The target is a tail terminator protein from Xanthomonadales.

Target sequence: MMPISERVMAAVLDQLSTITLANGYETDAGANAKRLMPSAELDGLPALVLTETSELPNQGSATDNSASMSIALGFAVELHGAPDAEDTPAWLGRARADVKRCLLGWSAGLTGDRKRGVRDADGQIGPITYLGSDLVAQPKGAYTAAINVRFVCTYKETFGDPYH

The binding site lies mainly on its β-strands and is addressed by a helical minibinder of 71 residues. All structures and binding effects described here are computed; none is measured.

Starting binder sequence: RTFIEYLRAARGDPAEFQFIVVAFIAMNPDDAAMLREGYEGALELGREDPSPEVDDAIERLRRALEEAERS

A model of the two together, with the target as the first chain:
Amino acid sequence: MMPISERVMAAVLDQLSTITLANGYETDAGANAKRLMPSAELDGLPALVLTETSELPNQGSATDNSASMSIALGFAVELHGAPDAEDTPAWLGRARADVKRCLLGWSAGLTGDRKRGVRDADGQIGPITYLGSDLVAQPKGAYTAAINVRFVCTYKETFGDPYH
Amino acid sequence: RTFIEYLRAARGDPAEFQFIVVAFIAMNPDDAAMLREGYEGALELGREDPSPEVDDAIERLRRALEEAERS
């Protein structure tokens, strides 16, 4: 049995895995999508690595007697380009755009509803928000070949039961 | 108040500051009083250590407060 937070991350990873040229994206970044925590060795490049970064519970009001509790879940998509490819900077830009389209479009649906969230995912995912992106630290002397694309979503748990 | 405690602990970590603010907005979108209190606290803490992430977070909170007050 997986906790809701892991079901949410699994759903996000499955969605990121659709980022392929065959599915109409500008890259195949989703063809090598994986969860690695902590800093495990990458098994091939280019790669897309999904990492949970932060969790924050809703503090709620003192009068909240609901059986459910809202959780904010921070996560990042690390995009690692091939170090020897001349087009790696452009690829990283396209891959970042693909990730943003993939996740934000999934959340907003066909009508572009920024308050929608993912209605048909197991555990129902609240609206996905883009926080920005950063360069990932590289070994000494290496050209920067990775970016970190950050997001937040929400989900609900039964109070006292993170599995339901 | 607990939001402000989380933010104070995140000083020096702009990405965490931003995450906390965005989470706060997402979980309290219609509570104008809470958003206003949070905005005033975030402004105070943000002045001490400005950065693109902190500035973005504060602007998101300002917009969320305006939205909640219109509703």
């Amino acid at each position: 049995m997986m906790p809701i937070s892991e079901r949410v991350m699994a759903a996000v990873l499955d969605q990121l895995s659709t980022i392929t040229l065959a599915n109409g994206y500008e890259t195949d970044a989703g063809a090598n999508a994986k969860r690695l925590m902590p800093s495990a060795e990458l098994d091939g490049l280019p790669a897309l690595v999904l990492t949970e970064t932060s969790e924050l519970p809703n503090q709620g009001s003192a009068t909240d007697n609901s059986a459910s509790m809202s959780i904010a879940l921070g996560f990042a998509v690390e995009l690692h380009g091939a170090p020897d490819a001349e087009d790696t900077p452009a690829w990283l830009g396209r891959a970042r755009a693909d990730v943003k389209r993939c996740l934000l479009g999934w959340s907003a649906g066909l009508t572009g509803d920024r308050k929608r969230g993912v209605r048909d995912a197991d555990g129902q995912i609240g609206p996905i928000t883009y926080l920005g992106s950063d360069l990932v630290a590289q070994p000494k002397g290496a050209y920067t070949a990775a970016i970190n694309v950050r997001f937040v979503c929400t989900y609900k748990e039964t109070f006292g039961d993170p599995y339901h | 108040r607990t939001f402000i405690e989380y933010l104070r602990a995140a000083r020096g970590d702009p990405a965490e500051f931003q995450f906390i603010v965005v989470a706060f907005i997402a979980m309290n979108p219609d509570d104008a009083a809470m958003l206003r209190e949070g905005y005033e606290g975030a402004l105070e803490l943000g002045r001490e250590d400005p950065s693109p992430e902190v500035d973005d977070a504060i602007e998101r909170l300002r917009r969320a407060l305006e939205e909640a007050e219109r509703s």

Helix 2 of the binder supplies most of the starting interface. Its Phe19, Val22 and Ala23 cover a largely nonpolar surface that includes target Leu56, Leu131 and Val152, while its Glu16 and Gln18 hydrogen-bond to target Ser54 and Arg150, respectively. Each design is compared with the parent sequence, meaning the best one so far.

## Design 1: positions 6, 18 and 22

With Tyr6 to Ile, Gln18 to Asn and Val22 to Ile, predicted binding is much weaker. In the parent, Tyr6 rests on target Leu56, Gln18 hydrogen-bonds to target Arg150 and the Leu131 backbone, and Val22 meets target Thr129, Leu131 and Val152. The shorter Asn may not reach those partners, but the variant cannot be placed reliably and no mutation is isolated.

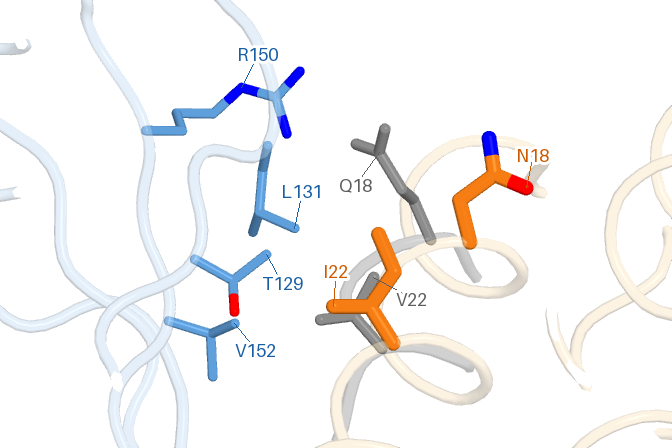
Val22 to Ile and Gln18 to Asn, with old side chains gray, new ones orange, and target Thr129, Leu131, Arg150 and Val152 blue. In every panel, a dashed line is a polar contact in that particular model; a bond that most other predictions lack is treated as absent in the text.

## Design 2: positions 6, 19 and 28

Combining Tyr6 to Gln, Phe19 to His and Asn28 to Met is predicted to be severely damaging. No dependable binding mode emerges. Phe19 normally spreads from target Ser54, Glu55 and Leu56 to Ala72, Gly74 and Val152, a surface that may suit the smaller, more polar His poorly. The Tyr6 ring is also removed, whereas Asn28 only grazes target Asn58 in the parent.

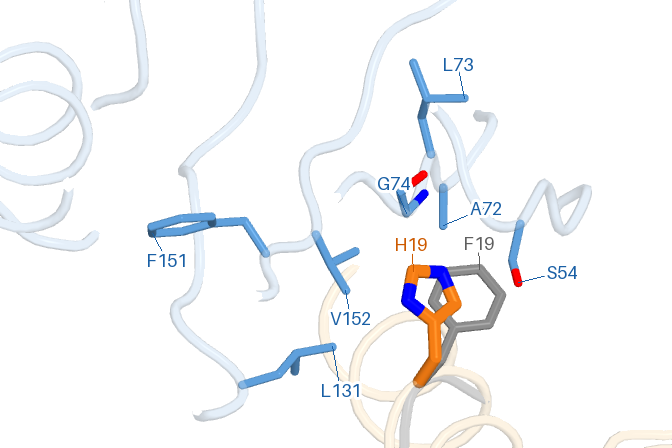
Phe19 to His, overlaid on the parent pose, near target Ser54, Ala72, Gly74 and Val152.

## Design 3: positions 2 and 6

Thr2 to Asn with Tyr6 to Trp weakens predicted binding. Thr2, in a loop, has only marginal contact with target Gln59, while Tyr6, in helix 1, lies against target Leu56. The larger indole may fit badly there, although the complex is too uncertain to show this.

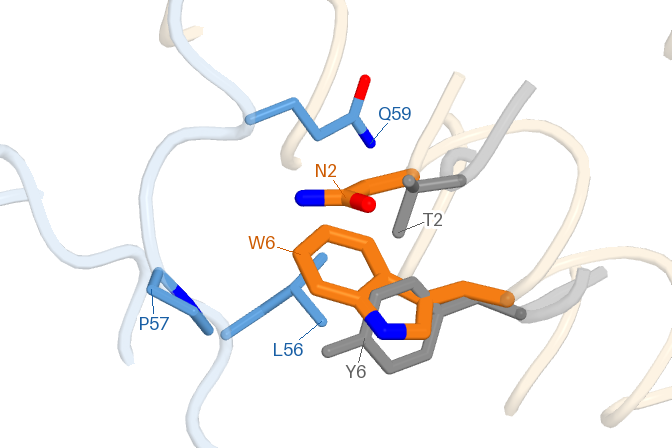
Tyr6 to Trp and Thr2 to Asn beside target Leu56, Pro57 and Gln59.

## Design 4: positions 26 and 60

When Ala26 to Phe accompanies Arg60 to Trp, predicted binding is far weaker. Ala26 just reaches target Thr154, and Arg60, in helix 4, hydrogen-bonds to the target Tyr130 backbone. Without a reliable new structure, crowding by the rigid Phe ring and loss of that bond both remain plausible causes.

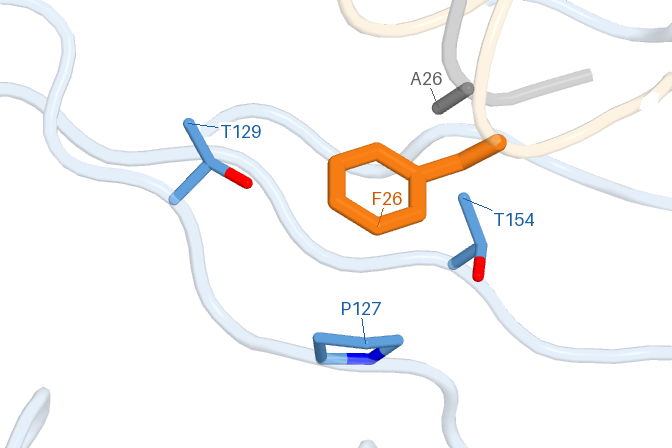
Ala26 to Phe near target Pro127, Thr129 and Thr154.

## Design 5: positions 27 and 29

The pair Met27 to Leu and Pro29 to Asp is predicted to be advantageous. Met27 lies against target Pro57, Asn58, Ser70 and Ala72, whereas Leu27 concentrates on the strand from Ser70 to Ala72; Phe19 gives up its own Ala72 contact. Loop position 29 has no persistent target contact before or after. The less flexible Leu may seat better, though a contribution from Asp29 cannot be excluded. Both mutations enter the parent sequence.

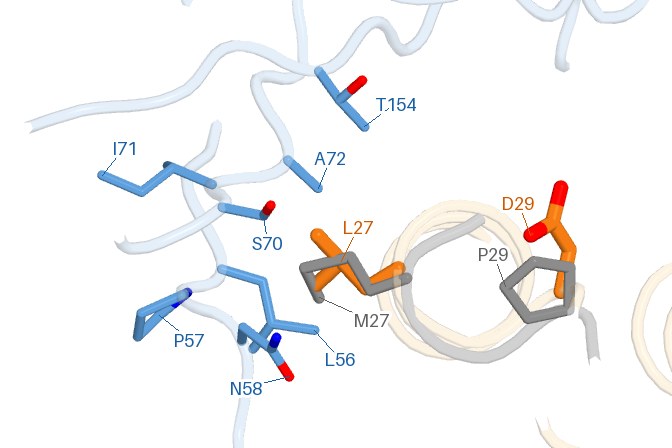
Met27 to Leu and Pro29 to Asp with target Pro57, Asn58, Ser70, Ile71 and Ala72.

## Design 6: positions 23 and 27

Ala23 to Pro with Leu27 to Val makes predicted binding much weaker. Ala23 contacts target Leu56 and Leu27 covers the target's Ser70 strand, but the variant finds no convincing placement. Proline lacks the backbone NH needed within a helix, and Val is short and β-branched, so either could disturb helix 2.

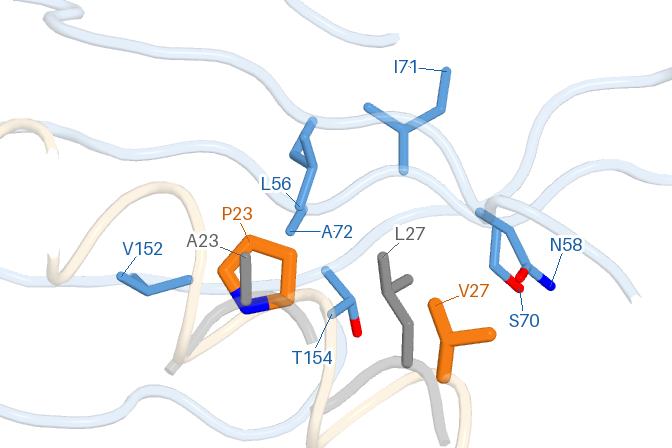
Leu27 to Val and Ala23 to Pro, overlaid on the parent pose, near target Leu56, Ser70, Ile71 and Ala72.

## Design 7: position 3

Phe3 to Leu is predicted to be tolerated, with essentially no change. Either side chain merely brushes target Gln59, suggesting that this helix 1 position is peripheral. The parent sequence is retained.

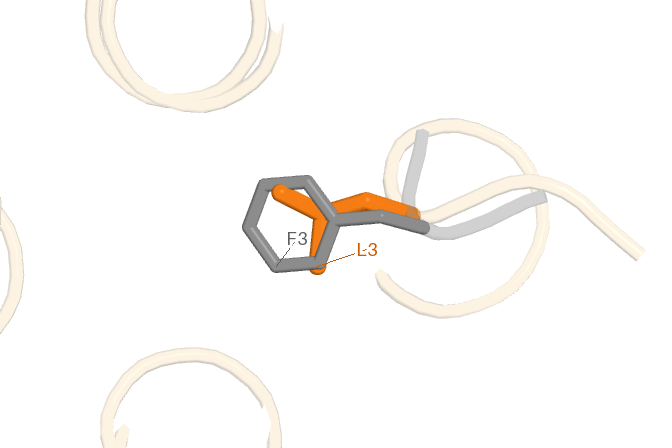
Phe3 to Leu, with no target residue near enough to be drawn.

## Design 8: positions 16, 19 and 23

Together, Glu16 to Leu, Phe19 to Trp and Ala23 to Gly are predicted to be highly damaging. In this parent, Glu16 scarcely reaches target Ser54, while Phe19 and Ala23 both lean on target Leu56. The new contacts are unresolved, but Trp may be too large for the Phe19 site, and Gly removes a packing methyl group and tends to loosen helices.

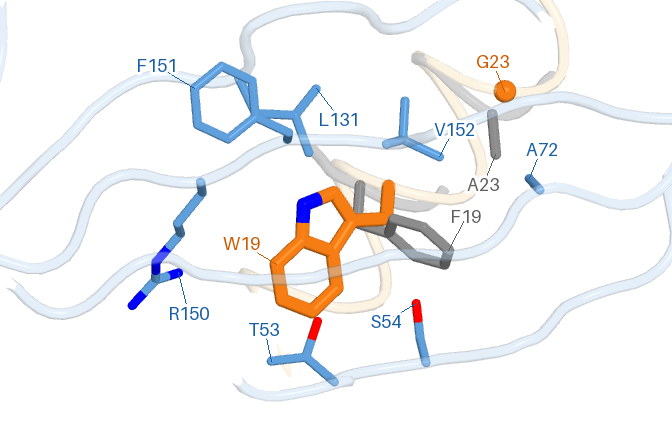
Phe19 to Trp and Ala23 to Gly near target Ser54, Ala72, Leu131 and Val152.

## Design 9: position 19

With Phe19 to Leu alone, predicted binding is far weaker. The parent's ring spans target Ser54, Glu55, Leu56, Gly74 and Val152, and without it no well-defined complex is predicted. Hydrophobicity alone therefore seems insufficient. A flat ring probably suits the space above Gly74, which has no side chain.

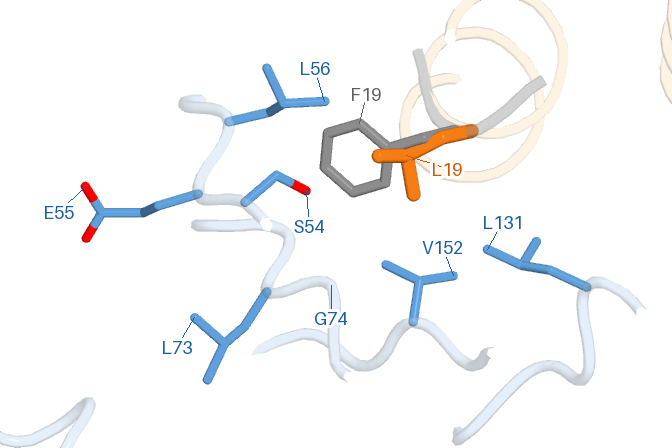
Phe19 to Leu among target Ser54, Glu55, Leu56, Gly74 and Val152.

## Design 10: positions 6, 20 and 22

Tyr6 to Phe, Ile20 to Arg and Val22 to Ala give weaker predicted binding. Phe6 preserves contact with target Leu56 and Gln59, while Arg20 loses the faint Leu56 contact of Ile20. Ala22 only skims target Leu131 and Val152, where Val22 engages both along with Thr129, and the Arg60 bond to target Tyr130 disappears. Reduced nonpolar burial is one possible cause.

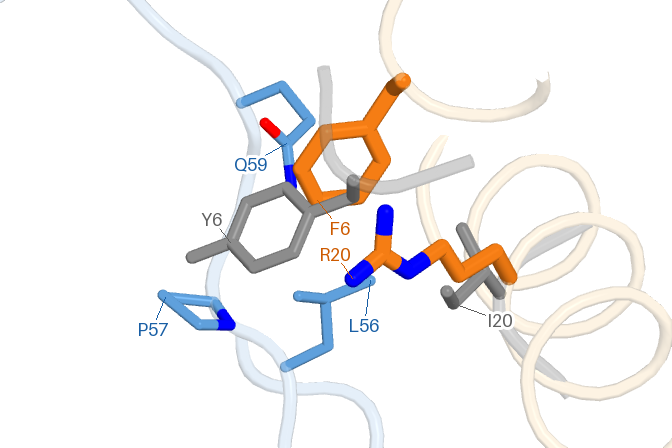
Tyr6 to Phe and Ile20 to Arg beside target Leu56, Pro57 and Gln59.

## Design 11: position 26

For Ala26 to Met, predicted binding is stronger. Where Ala hardly reaches target Thr154, Met extends across Thr129, Val152, Cys153 and Thr154, although Leu27 loses contact with target Ile71. The long, flexible side chain appears to fill nonpolar space left vacant by Ala. Met26 is carried forward.

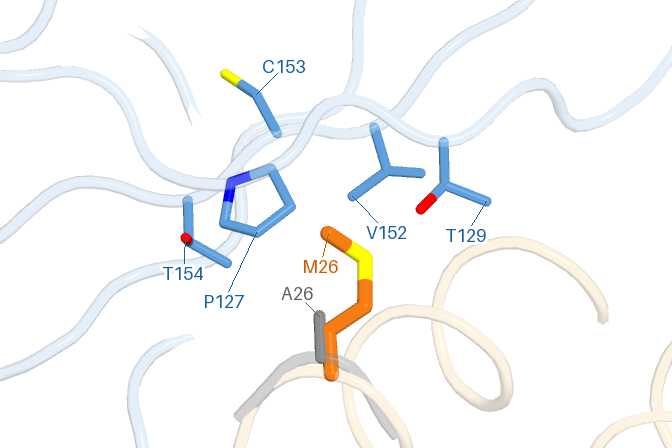
Ala26 to Met with target Thr129, Val152, Cys153 and Thr154.

## Design 12: positions 3, 15 and 42

The combination of Phe3 to Leu, Ala15 to Asn and Ala42 to Val is predicted to be advantageous. Asn15 lies against target Arg150 and hydrogen-bonds to it, where Ala15 makes only glancing contact. Position 3 loses a backbone hydrogen bond to target Gln59, and position 42, in helix 3, has no lasting target contact in either form.

Elsewhere, Phe19 gains target Leu131 and Leu27 gains target Leu56 and Ile71, while Val22 loses target Thr129 and Arg60 its bond to target Tyr130. The Asn15 bond is an attractive explanation, but it is not tested alone. All three mutations join the parent sequence.

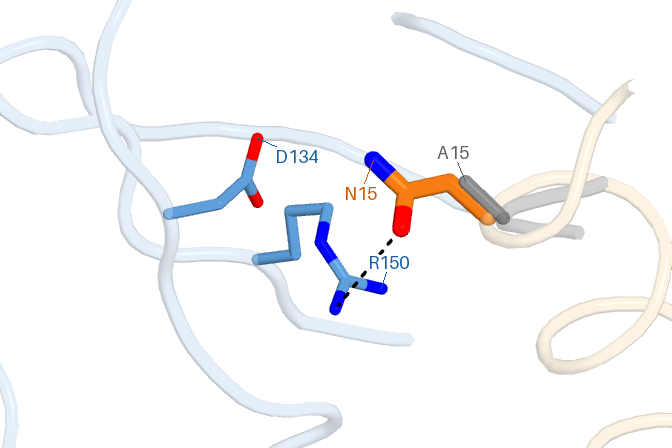
Ala15 to Asn beside target Asp134 and Arg150.

## Design 13: positions 6, 19 and 24

After Tyr6 to Phe, Phe19 to Leu and Phe24 to Met, predicted binding is much weaker. Leu19 keeps target Ser54, Leu56 and Leu131 but loses Glu55, Gly74 and Val152. Binder positions 6, 23, 24 and 27 all cease to touch target Leu56. Given design 9, the Phe19 mutation could be sufficient to explain the decline.

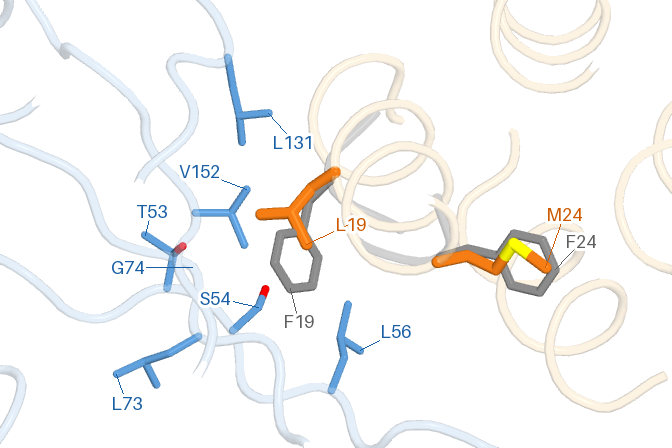
Phe19 to Leu and Phe24 to Met near target Ser54, Leu56, Gly74, Leu131 and Val152.

## Design 14: positions 26, 27 and 29

Introducing Met26 to Ile, Leu27 to Asn and Asp29 to Glu is predicted to be strongly damaging. Ile26 retains only target Thr154. Asn27 gives up target Leu56, Ile71 and Ala72, hydrogen-bonding instead to Ser70 and, through its backbone, to Asn58. Glu29 turns a slight contact with target Lys115 into a salt bridge. The added polar interactions apparently cannot compensate for the lost nonpolar packing.

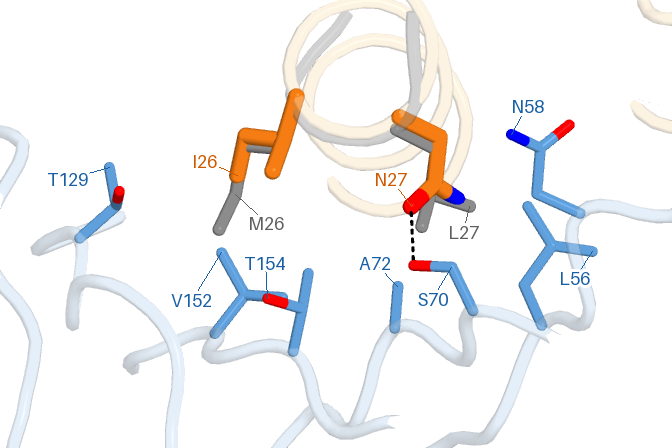
Leu27 to Asn and Met26 to Ile with target Asn58, Ser70, Ala72, Val152 and Thr154.

## Design 15: position 28

Asn28 to Tyr leaves predicted binding about the same. Asn28 just touches target Asn58, whereas Tyr lies along Asn58 and Gln59, hydrogen-bonding to the former and to the backbone of the latter. The contacts do not explain the absence of a gain, and the mutation is not adopted.

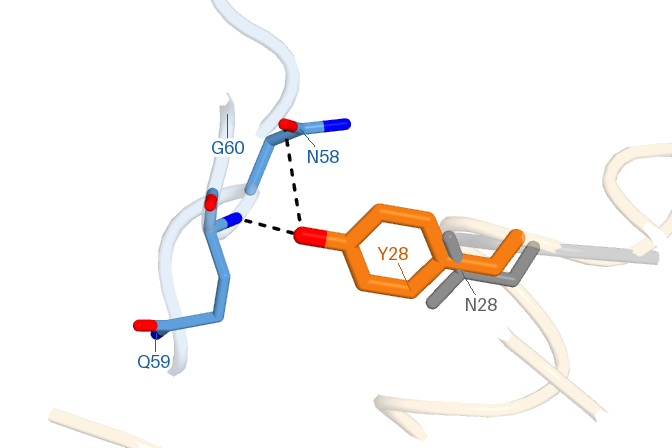
Asn28 to Tyr beside target Asn58, Gln59 and Gly60.

## Design 16: positions 19 and 26

Pairing Phe19 to Val with Met26 to Asp greatly weakens predicted binding. Both parent residues cover broad patches that meet at target Val152, and the variant has no trustworthy docked arrangement. Val is probably too small to replace the ring, and Asp would bring a charge onto a mostly nonpolar surface.

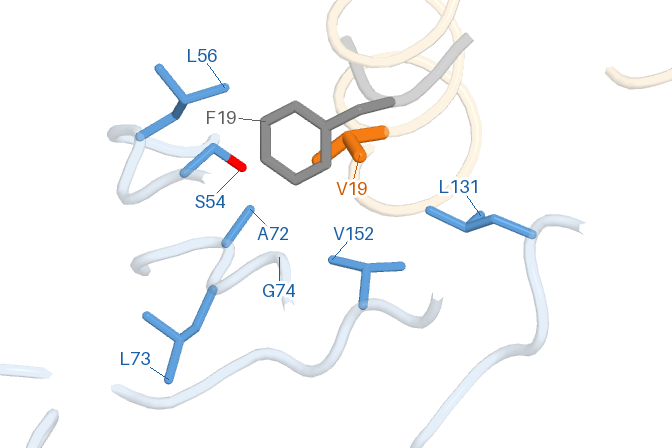
Phe19 to Val among target Ser54, Leu56, Gly74, Leu131 and Val152.

## Design 17: position 18

Gln18 to Phe is predicted to be tolerated, without improvement. Phe stays against target Leu131 but forfeits the hydrogen bonds to its backbone and to target Arg150. Nonpolar contact may offset that loss, or the bonds may contribute little. The parent sequence keeps Gln18.

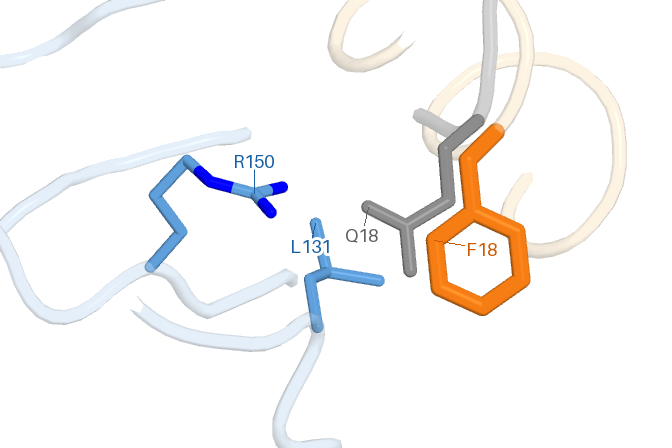
Gln18 to Phe beside target Leu131 and Arg150.

## The final design and what the target favors

The best design overall is design 12, whose predicted binding is far stronger than that of the start and whose interface is modelled with confidence. It carries Phe3 to Leu, Ala15 to Asn, Ala26 to Met, Met27 to Leu, Pro29 to Asp and Ala42 to Val.

Final binder sequence: RTLIEYLRAARGDPNEFQFIVVAFIMLNDDDAAMLREGYEGVLELGREDPSPEVDDAIERLRRALEEAERS

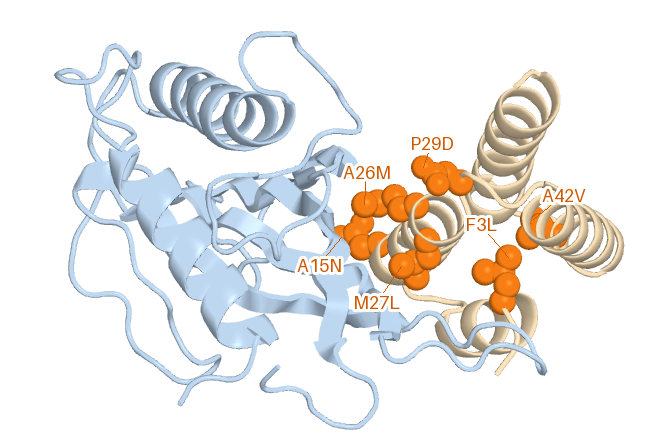
The whole final complex, with the target pale blue, the binder pale orange and side chains that differ from the start as orange spheres.

The predictions favor a binder that lays the nonpolar face of helix 2 across the target's strands. The clearest preferences are for Phe at position 19, over target Leu56, Gly74 and Val152, and for a long, flexible Met at 26, reaching target Thr129 and Val152 to Thr154. Combined mutations lend less direct support to Leu27 on the target's Ser70 strand, Val22 against target Leu131, and Ala23 and Tyr6 against target Leu56. At the polar edge, Asn15 and Gln18 pair with target Arg150 and Glu16 with target Ser54, although position 18 also accepts Phe.

The predictions disfavor replacing Phe19, since every design with His, Trp, Leu or Val there fares much worse. They also argue, more tentatively, against Pro or Gly within helix 2 and against charged, polar or β-branched residues at 26 and 27. Extra polar contacts to the target's loops bring no evident predicted gain, so close nonpolar packing on the strands takes priority.